Biochemist: The target is a GSKIP domain-containing protein from Zophobas morio, and the design is a 77-residue minibinder.

Target: MTEKVLDAENWKLEALAVVKDIENHVKSITVLNGTDQQIYFNLTTIEGNDFCIELSGSGFRVAGKSYNQKSDENEDFFETPYSLLDHVSPSFHKSFGNELLSKLTDLSNKNL

Starting binder: SKEEIKAVVAEETKKAFGSPNGKGPKGFPFGLANGIVEALKKLPPKTKEIAVEAFLEELENDEKLRPFYDEYKKKLQ

Predicted complex (target, then binder):
């Protein structure tokens, strides 16, 4: 077992965790194959816009404005998938806020 | 509980803004912050008080977020 294989498995695990975190805030998200240094997603926003997203040690960035487009050009990195979505998905903040409201309302009801 | 409410707010704030001293390449995420404000305003009064306090503490305690503290404190009054 090499460090390259272990790193690729770790990126896949990270990608799957990202999917679970944001799948309810997008129309679709699919994990693509990656390397020992990065992994990609095909993502469709609530608005119906397609993107290819890169996750690496530098964070999240838009790698393409269509599925499977893995450019390494001039796109800023975001620390979280949430901040990237806020950048590319105008309706995302409403979806995020509604989930927060639901979580806090559930806690309020349990304590009553 | 109060502790559970604060923990949820802290976790969701971390998702929105990143870690303390984290990089914010596009500046403050006004969209997400406004979404949080709208959610907090809809809570029952006791829960709202606790959650608002927790949110403002997150803004105050992160050096990159602190400049927005007064603005959001006003929005939540």

How does it sit?

Structural biologist: Every structure and outcome here is a computer prediction, not a laboratory measurement. The binder's first two helices lie along a target helix bearing Phe96, Leu100, Leu101, Leu104 and Leu107. Binder Leu32 nestles among target Tyr82, Asp86, Phe92 and Phe96. Each round changes the binder, starting from the best design so far, which is also the comparison.

Biochemist: Loop residue Lys23 grazes target Glu79. Does Lys23 to Glu weaken binding?

Structural biologist: Not weaker, just equivalent, in the prediction. Glutamate also only grazes Glu79, probably too lightly for charge to matter.

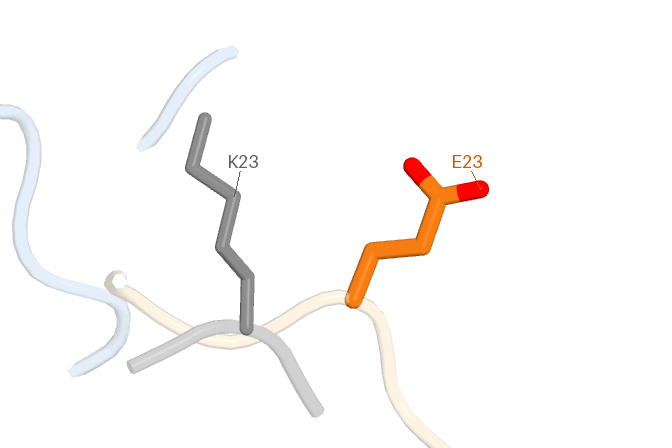
Lys23 to Glu, with old side chain gray, new orange and target residues blue, though none is near enough to draw here. Each close-up shows one of several predicted models, with close polar atoms joined by dashes; the discussion ignores those that don't recur across predictions.

Biochemist: First-helix Glu12 touches target Leu100 and pairs with Lys103; third-helix Thr47 hydrogen-bonds to target Ser108. Is Glu12 to Ala with Thr47 to Asp worse or better?

Structural biologist: Most likely neither, as modelled. Alanine keeps Leu100 and aspartate keeps the hydrogen bond. The lost salt bridge may be dispensable, or offset by one between binder Lys15 and target Asp21.

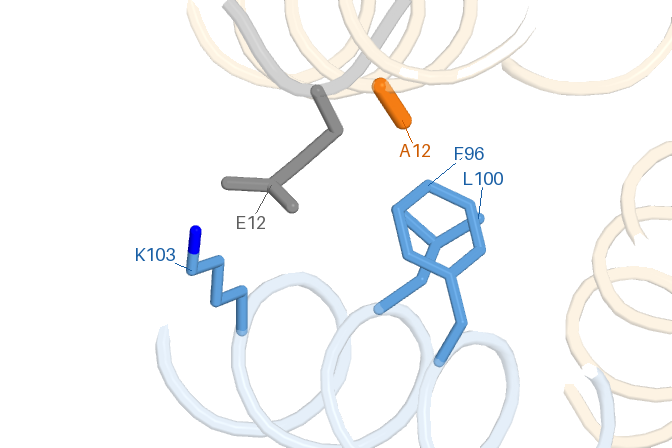
Glu12 to Ala, beside target Phe96, Leu100 and Lys103.

Biochemist: Loop residue Leu43 rests on target Leu101 and Leu104. Does Leu43 to Ala raise binding?

Structural biologist: It doesn't; predicted binding is flat. Alanine scarcely reaches them, but binder Pro44 settles against target Thr105 and Ser108, perhaps compensating.

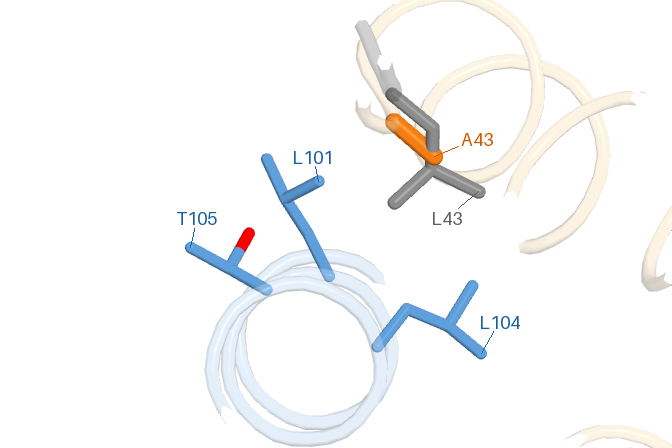
Leu43 to Ala, beside target Leu101, Leu104 and Thr105.

Biochemist: Is Leu32 to Arg, in that aromatic pocket against the second helix, deleterious?

Structural biologist: Yes, it is predicted to be. Arginine keeps the aromatic contacts and forms a salt bridge with target Asp86, but partly burying a charge probably costs more than that returns.

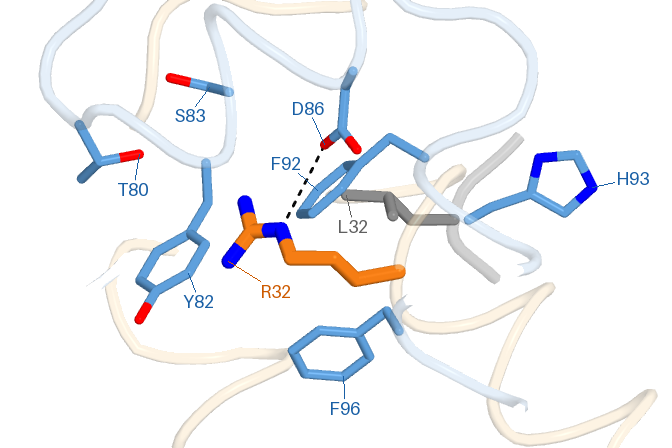
Leu32 to Arg, among target Tyr82, Asp86, Phe92 and Phe96.

Biochemist: Second-helix Pro29 brushes target Asp86. Does Pro29 to Asn make a weaker binder?

Structural biologist: An equivalent one is expected. Asparagine only skims target Ser83 and Asp86, so the position seems peripheral.

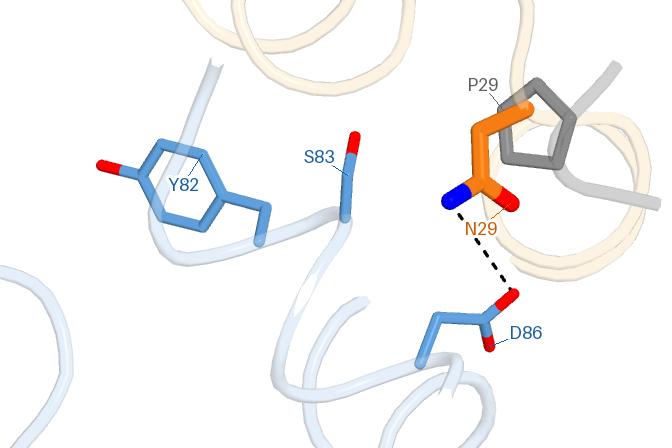
Pro29 to Asn, near target Tyr82, Ser83 and Asp86.

Biochemist: Loop residue Lys26 forms a salt bridge with target Asp76. Is binding worse or better with Lys26 to Asn?

Structural biologist: Neither, by the prediction. Asparagine has no lasting target contact, so that bridge probably adds little, as is common for exposed charge pairs.

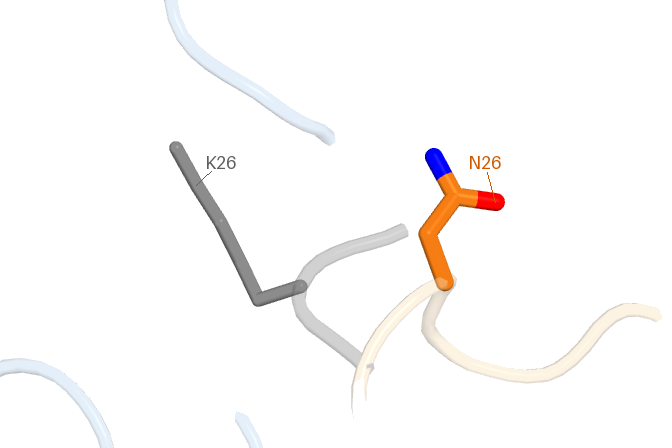
Lys26 to Asn, with the old binder overlaid on the new pose.

Biochemist: Back in the aromatic pocket, say whether Leu32 to His raises binding.

Structural biologist: It doesn't; predicted binding falls sharply. The binder can no longer be placed reliably, so contacts offer no explanation, though a polar ring may suit this greasy site poorly.

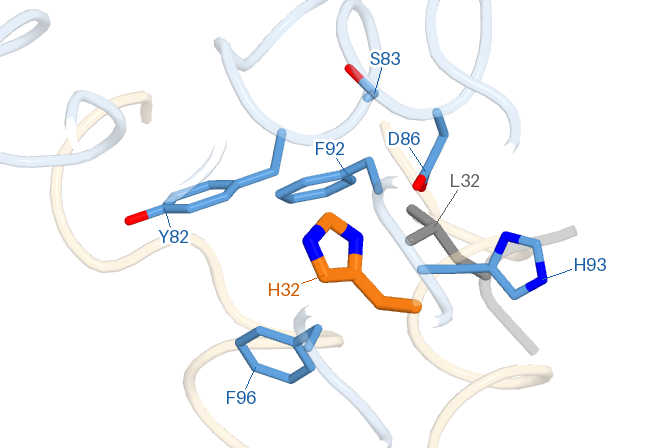
Leu32 to His, with target Tyr82, Asp86, Phe92 and Phe96.

Biochemist: Terminal Ser1 has no firm partner, and Leu43 lies on target Leu101 and Leu104. Is Ser1 to Ala with Leu43 to Phe deleterious?

Structural biologist: Yes, in the model. Phenylalanine adds target Thr105, but binder Ala39 loses target Leu101 and binder Thr47 its hydrogen bond. The ring may crowd its neighbours, though the two changes can't be separated.

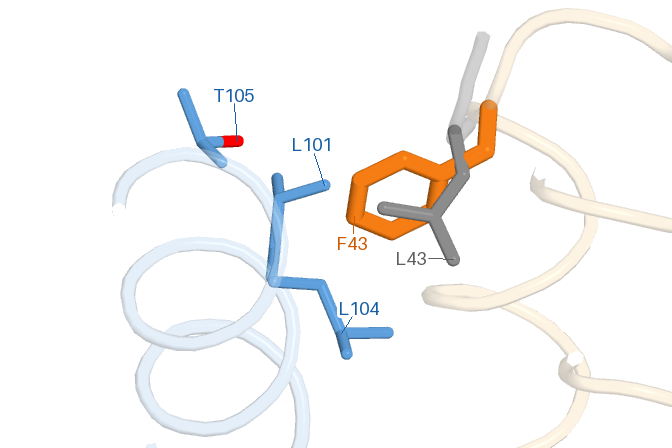
Leu43 to Phe, beside target Leu101, Leu104 and Thr105.

Biochemist: Glu12 still meets target Leu100 and Lys103. Does Glu12 to Tyr weaken binding?

Structural biologist: Not weaker; predicted stronger, in fact, so it carries forward. Tyrosine lies across target Phe96, Glu99, Leu100 and Lys103, hydrogen-bonding to Glu99. Its ring probably covers nonpolar surface that glutamate and alanine leave open.

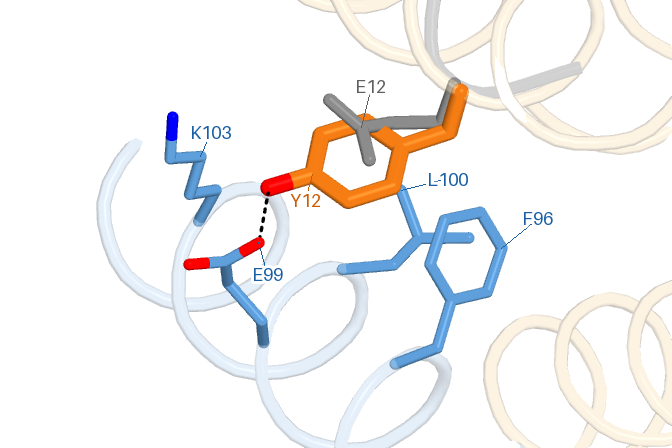
Glu12 to Tyr, against target Phe96, Glu99, Leu100 and Lys103.

Biochemist: Lys23 now has no regular partner, while Leu43 keeps its two target leucines. Is Lys23 to Pro with Leu43 to His worse or better?

Structural biologist: Worse, the prediction says. Proline grazes target Glu79, histidine holds only Leu104, and binder Val9 slips off that leucine. Poorer packing is plausible, but either change could be responsible.

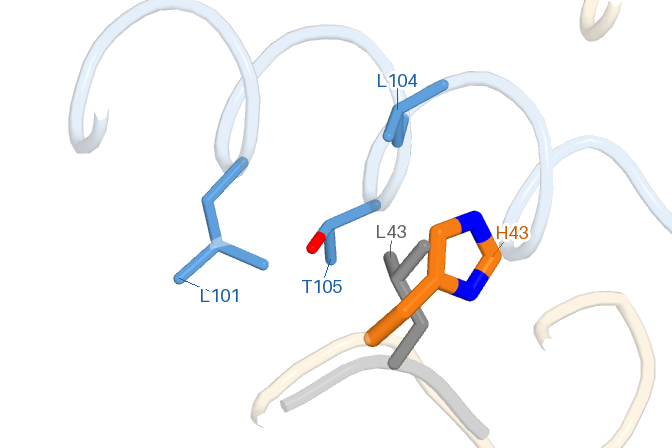
Leu43 to His, beside target Leu101, Leu104 and Thr105.

Biochemist: Leu32 now touches target His93 as well. Does Leu32 to Asp raise binding?

Structural biologist: It doesn't; it lowers computed binding. The pocket contacts vanish, and aspartate sits near target Asp86, where like charges presumably repel.

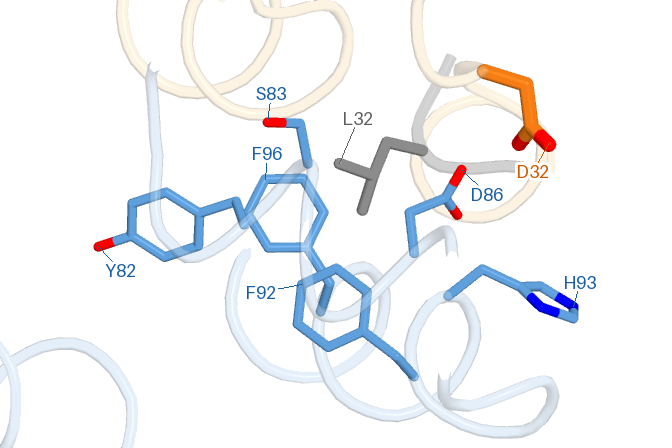
Leu32 to Asp, near target Tyr82, Asp86, Phe92 and Phe96.

Biochemist: Is Leu32 to Trp in the pocket, with Leu43 to Gln over the two target leucines, deleterious?

Structural biologist: Yes, predicted to be severely so. Tryptophan keeps most pocket contacts and hydrogen-bonds to target Tyr82's backbone, but binder Lys15 loses Tyr82, and glutamine loses target Leu101. The bulky ring may displace neighbours, though neither change is isolated.

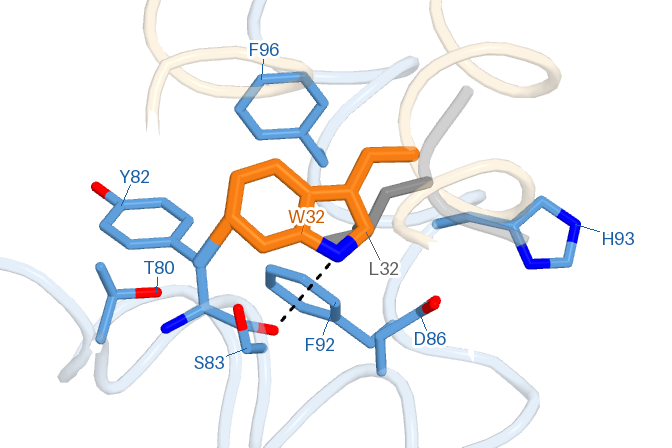
Leu32 to Trp, among target Tyr82, Asp86, Phe92 and Phe96.

Biochemist: Second-helix Ala39 sits against target Gly97, Leu100 and Leu101. Does Ala39 to Lys, with Leu32 to Ala in the pocket, weaken binding?

Structural biologist: Yes, weaker binding is expected. Lysine gains a hydrogen bond to target Asn98 but leaves Leu100, while Ala32 reaches only target Phe96. An underfilled pocket is a likely cause, though lysine may contribute.

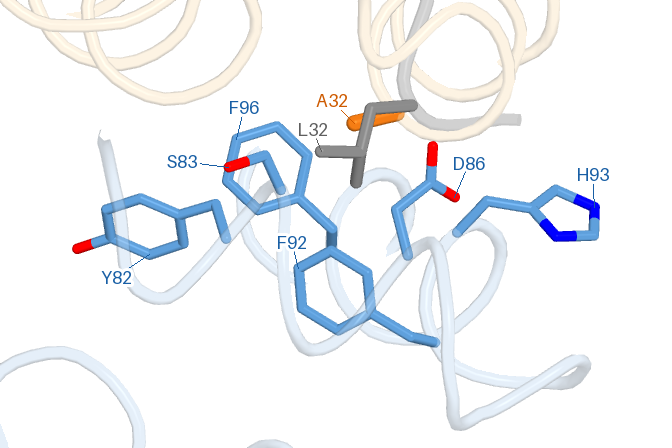
Leu32 to Ala, near target Tyr82, Asp86, Phe92 and Phe96.

Biochemist: In the second helix, Phe30 has no stable contact and Lys42 leans on target Leu101. Is Phe30 to Leu with Lys42 to Ser worse or better?

Structural biologist: Most likely neither, as computed. Leucine brushes target Asp86 and serine still meets Leu101, suggesting lysine's length is unnecessary.

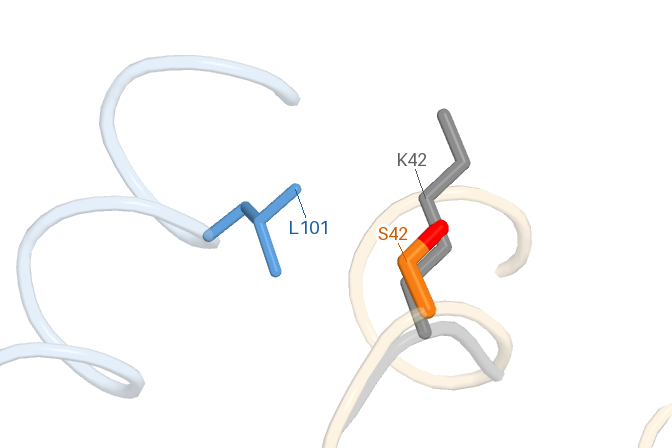
Lys42 to Ser, beside target Leu101.

Biochemist: First-helix Glu4 lies on target Leu107; second-helix Gly35 skims target His93 and Gly97. Does Glu4 to Leu with Gly35 to Ser raise binding?

Structural biologist: It does in the prediction, and both are kept. Leucine gives Leu107 a nonpolar partner, while serine presses against His93 and hydrogen-bonds to its backbone. Either or both could explain the gain.

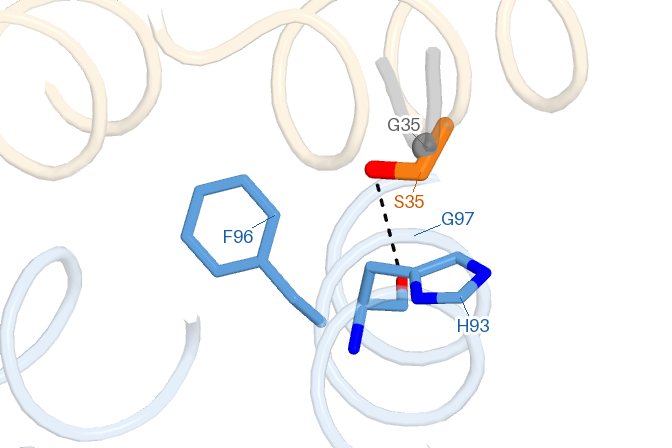
Gly35 to Ser, beside target His93, Phe96 and Gly97.

Biochemist: First-helix Val9 touches target Leu104, as Leu43 does. Is Val9 to Gln with Leu43 to Phe deleterious?

Structural biologist: Yes, as modelled. Glutamine loses Leu104, and phenylalanine again adds target Thr105 while binder Thr47 loosens from target Ser108. Both designs with Phe43 fare worse, which is suggestive, but each has a second change.

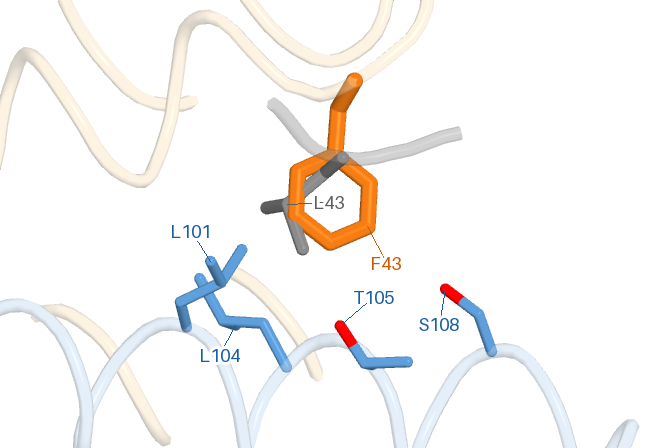
Leu43 to Phe, near target Leu101, Leu104, Thr105 and Ser108.

Biochemist: Second-helix Gly31 just reaches target His93. Does Gly31 to Arg make a weaker binder?

Structural biologist: A stronger one is predicted, and it becomes the best design so far. Arginine lies against target His93 and Asp86, engaging Asp86 through a salt bridge and a hydrogen bond to its backbone. Unlike Arg32, it reaches that acid with leucine still in the pocket, which probably explains the difference.

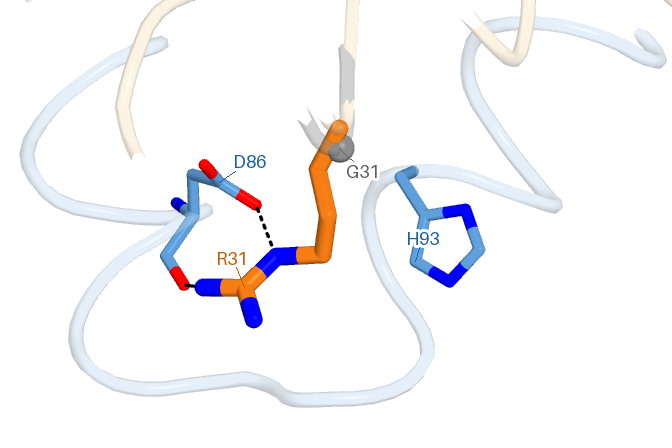
Gly31 to Arg, beside target Asp86 and His93.

Biochemist: First-helix Lys15 pairs with target Asp21 and rests on Tyr82 and Phe96. Is Lys15 to Phe worse or better?

Structural biologist: Worse, by the prediction. Phenylalanine keeps both aromatic contacts but forfeits the salt bridge. Lysine probably fits because it offers both a greasy stem and a charged tip.

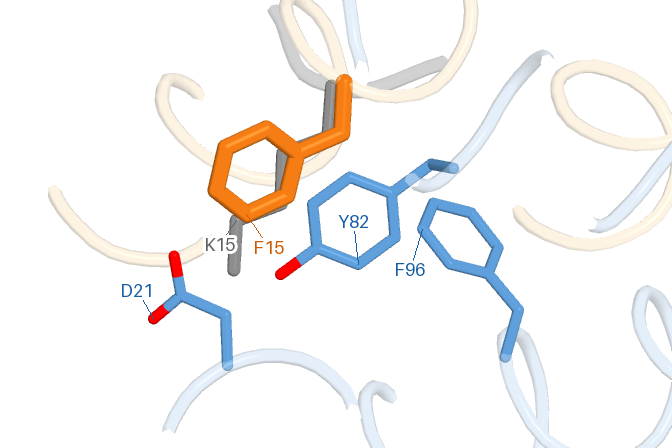
Lys15 to Phe, beside target Asp21, Tyr82 and Phe96.

Biochemist: Which design is best overall?

Structural biologist: The one combining Glu4 to Leu, Glu12 to Tyr, Gly31 to Arg and Gly35 to Ser. It is predicted to bind far better than the start, with a confidently modelled interface.

Final binder: SKELIKAVVAEYTKKAFGSPNGKGPKGFPFRLANSIVEALKKLPPKTKEIAVEAFLEELENDEKLRPFYDEYKKKLQ

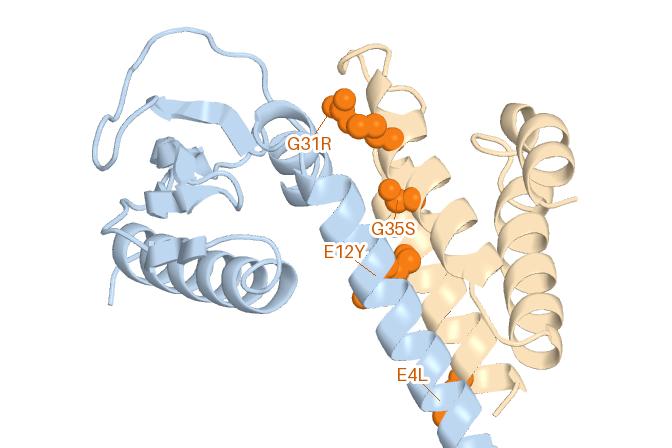
The final complex, with target pale blue, binder pale orange and changed side chains as orange spheres.

Biochemist: So what does this target want?

Structural biologist: The predictions favor nonpolar cover along its leucine-rich helix, from binder Leu4, Val8, Val9, Ile36 and Ala39, with Tyr12 spanning target Phe96 to Lys103. Binder position 32 wants leucine's moderate size and greasiness, since every design replacing it fares worse.

Around that core, they favor polar side chains with nearby partners: binder Arg31 for target Asp86, Lys15 for target Asp21, and possibly Ser35 for target His93. Binder positions 23, 26 and 29 look tolerant.

They argue against charged or polar residues at binder position 32 and against trading Lys15 for phenylalanine. Less certainly, they disfavor rings or glutamine at binder position 43, where leucine or alanine serves.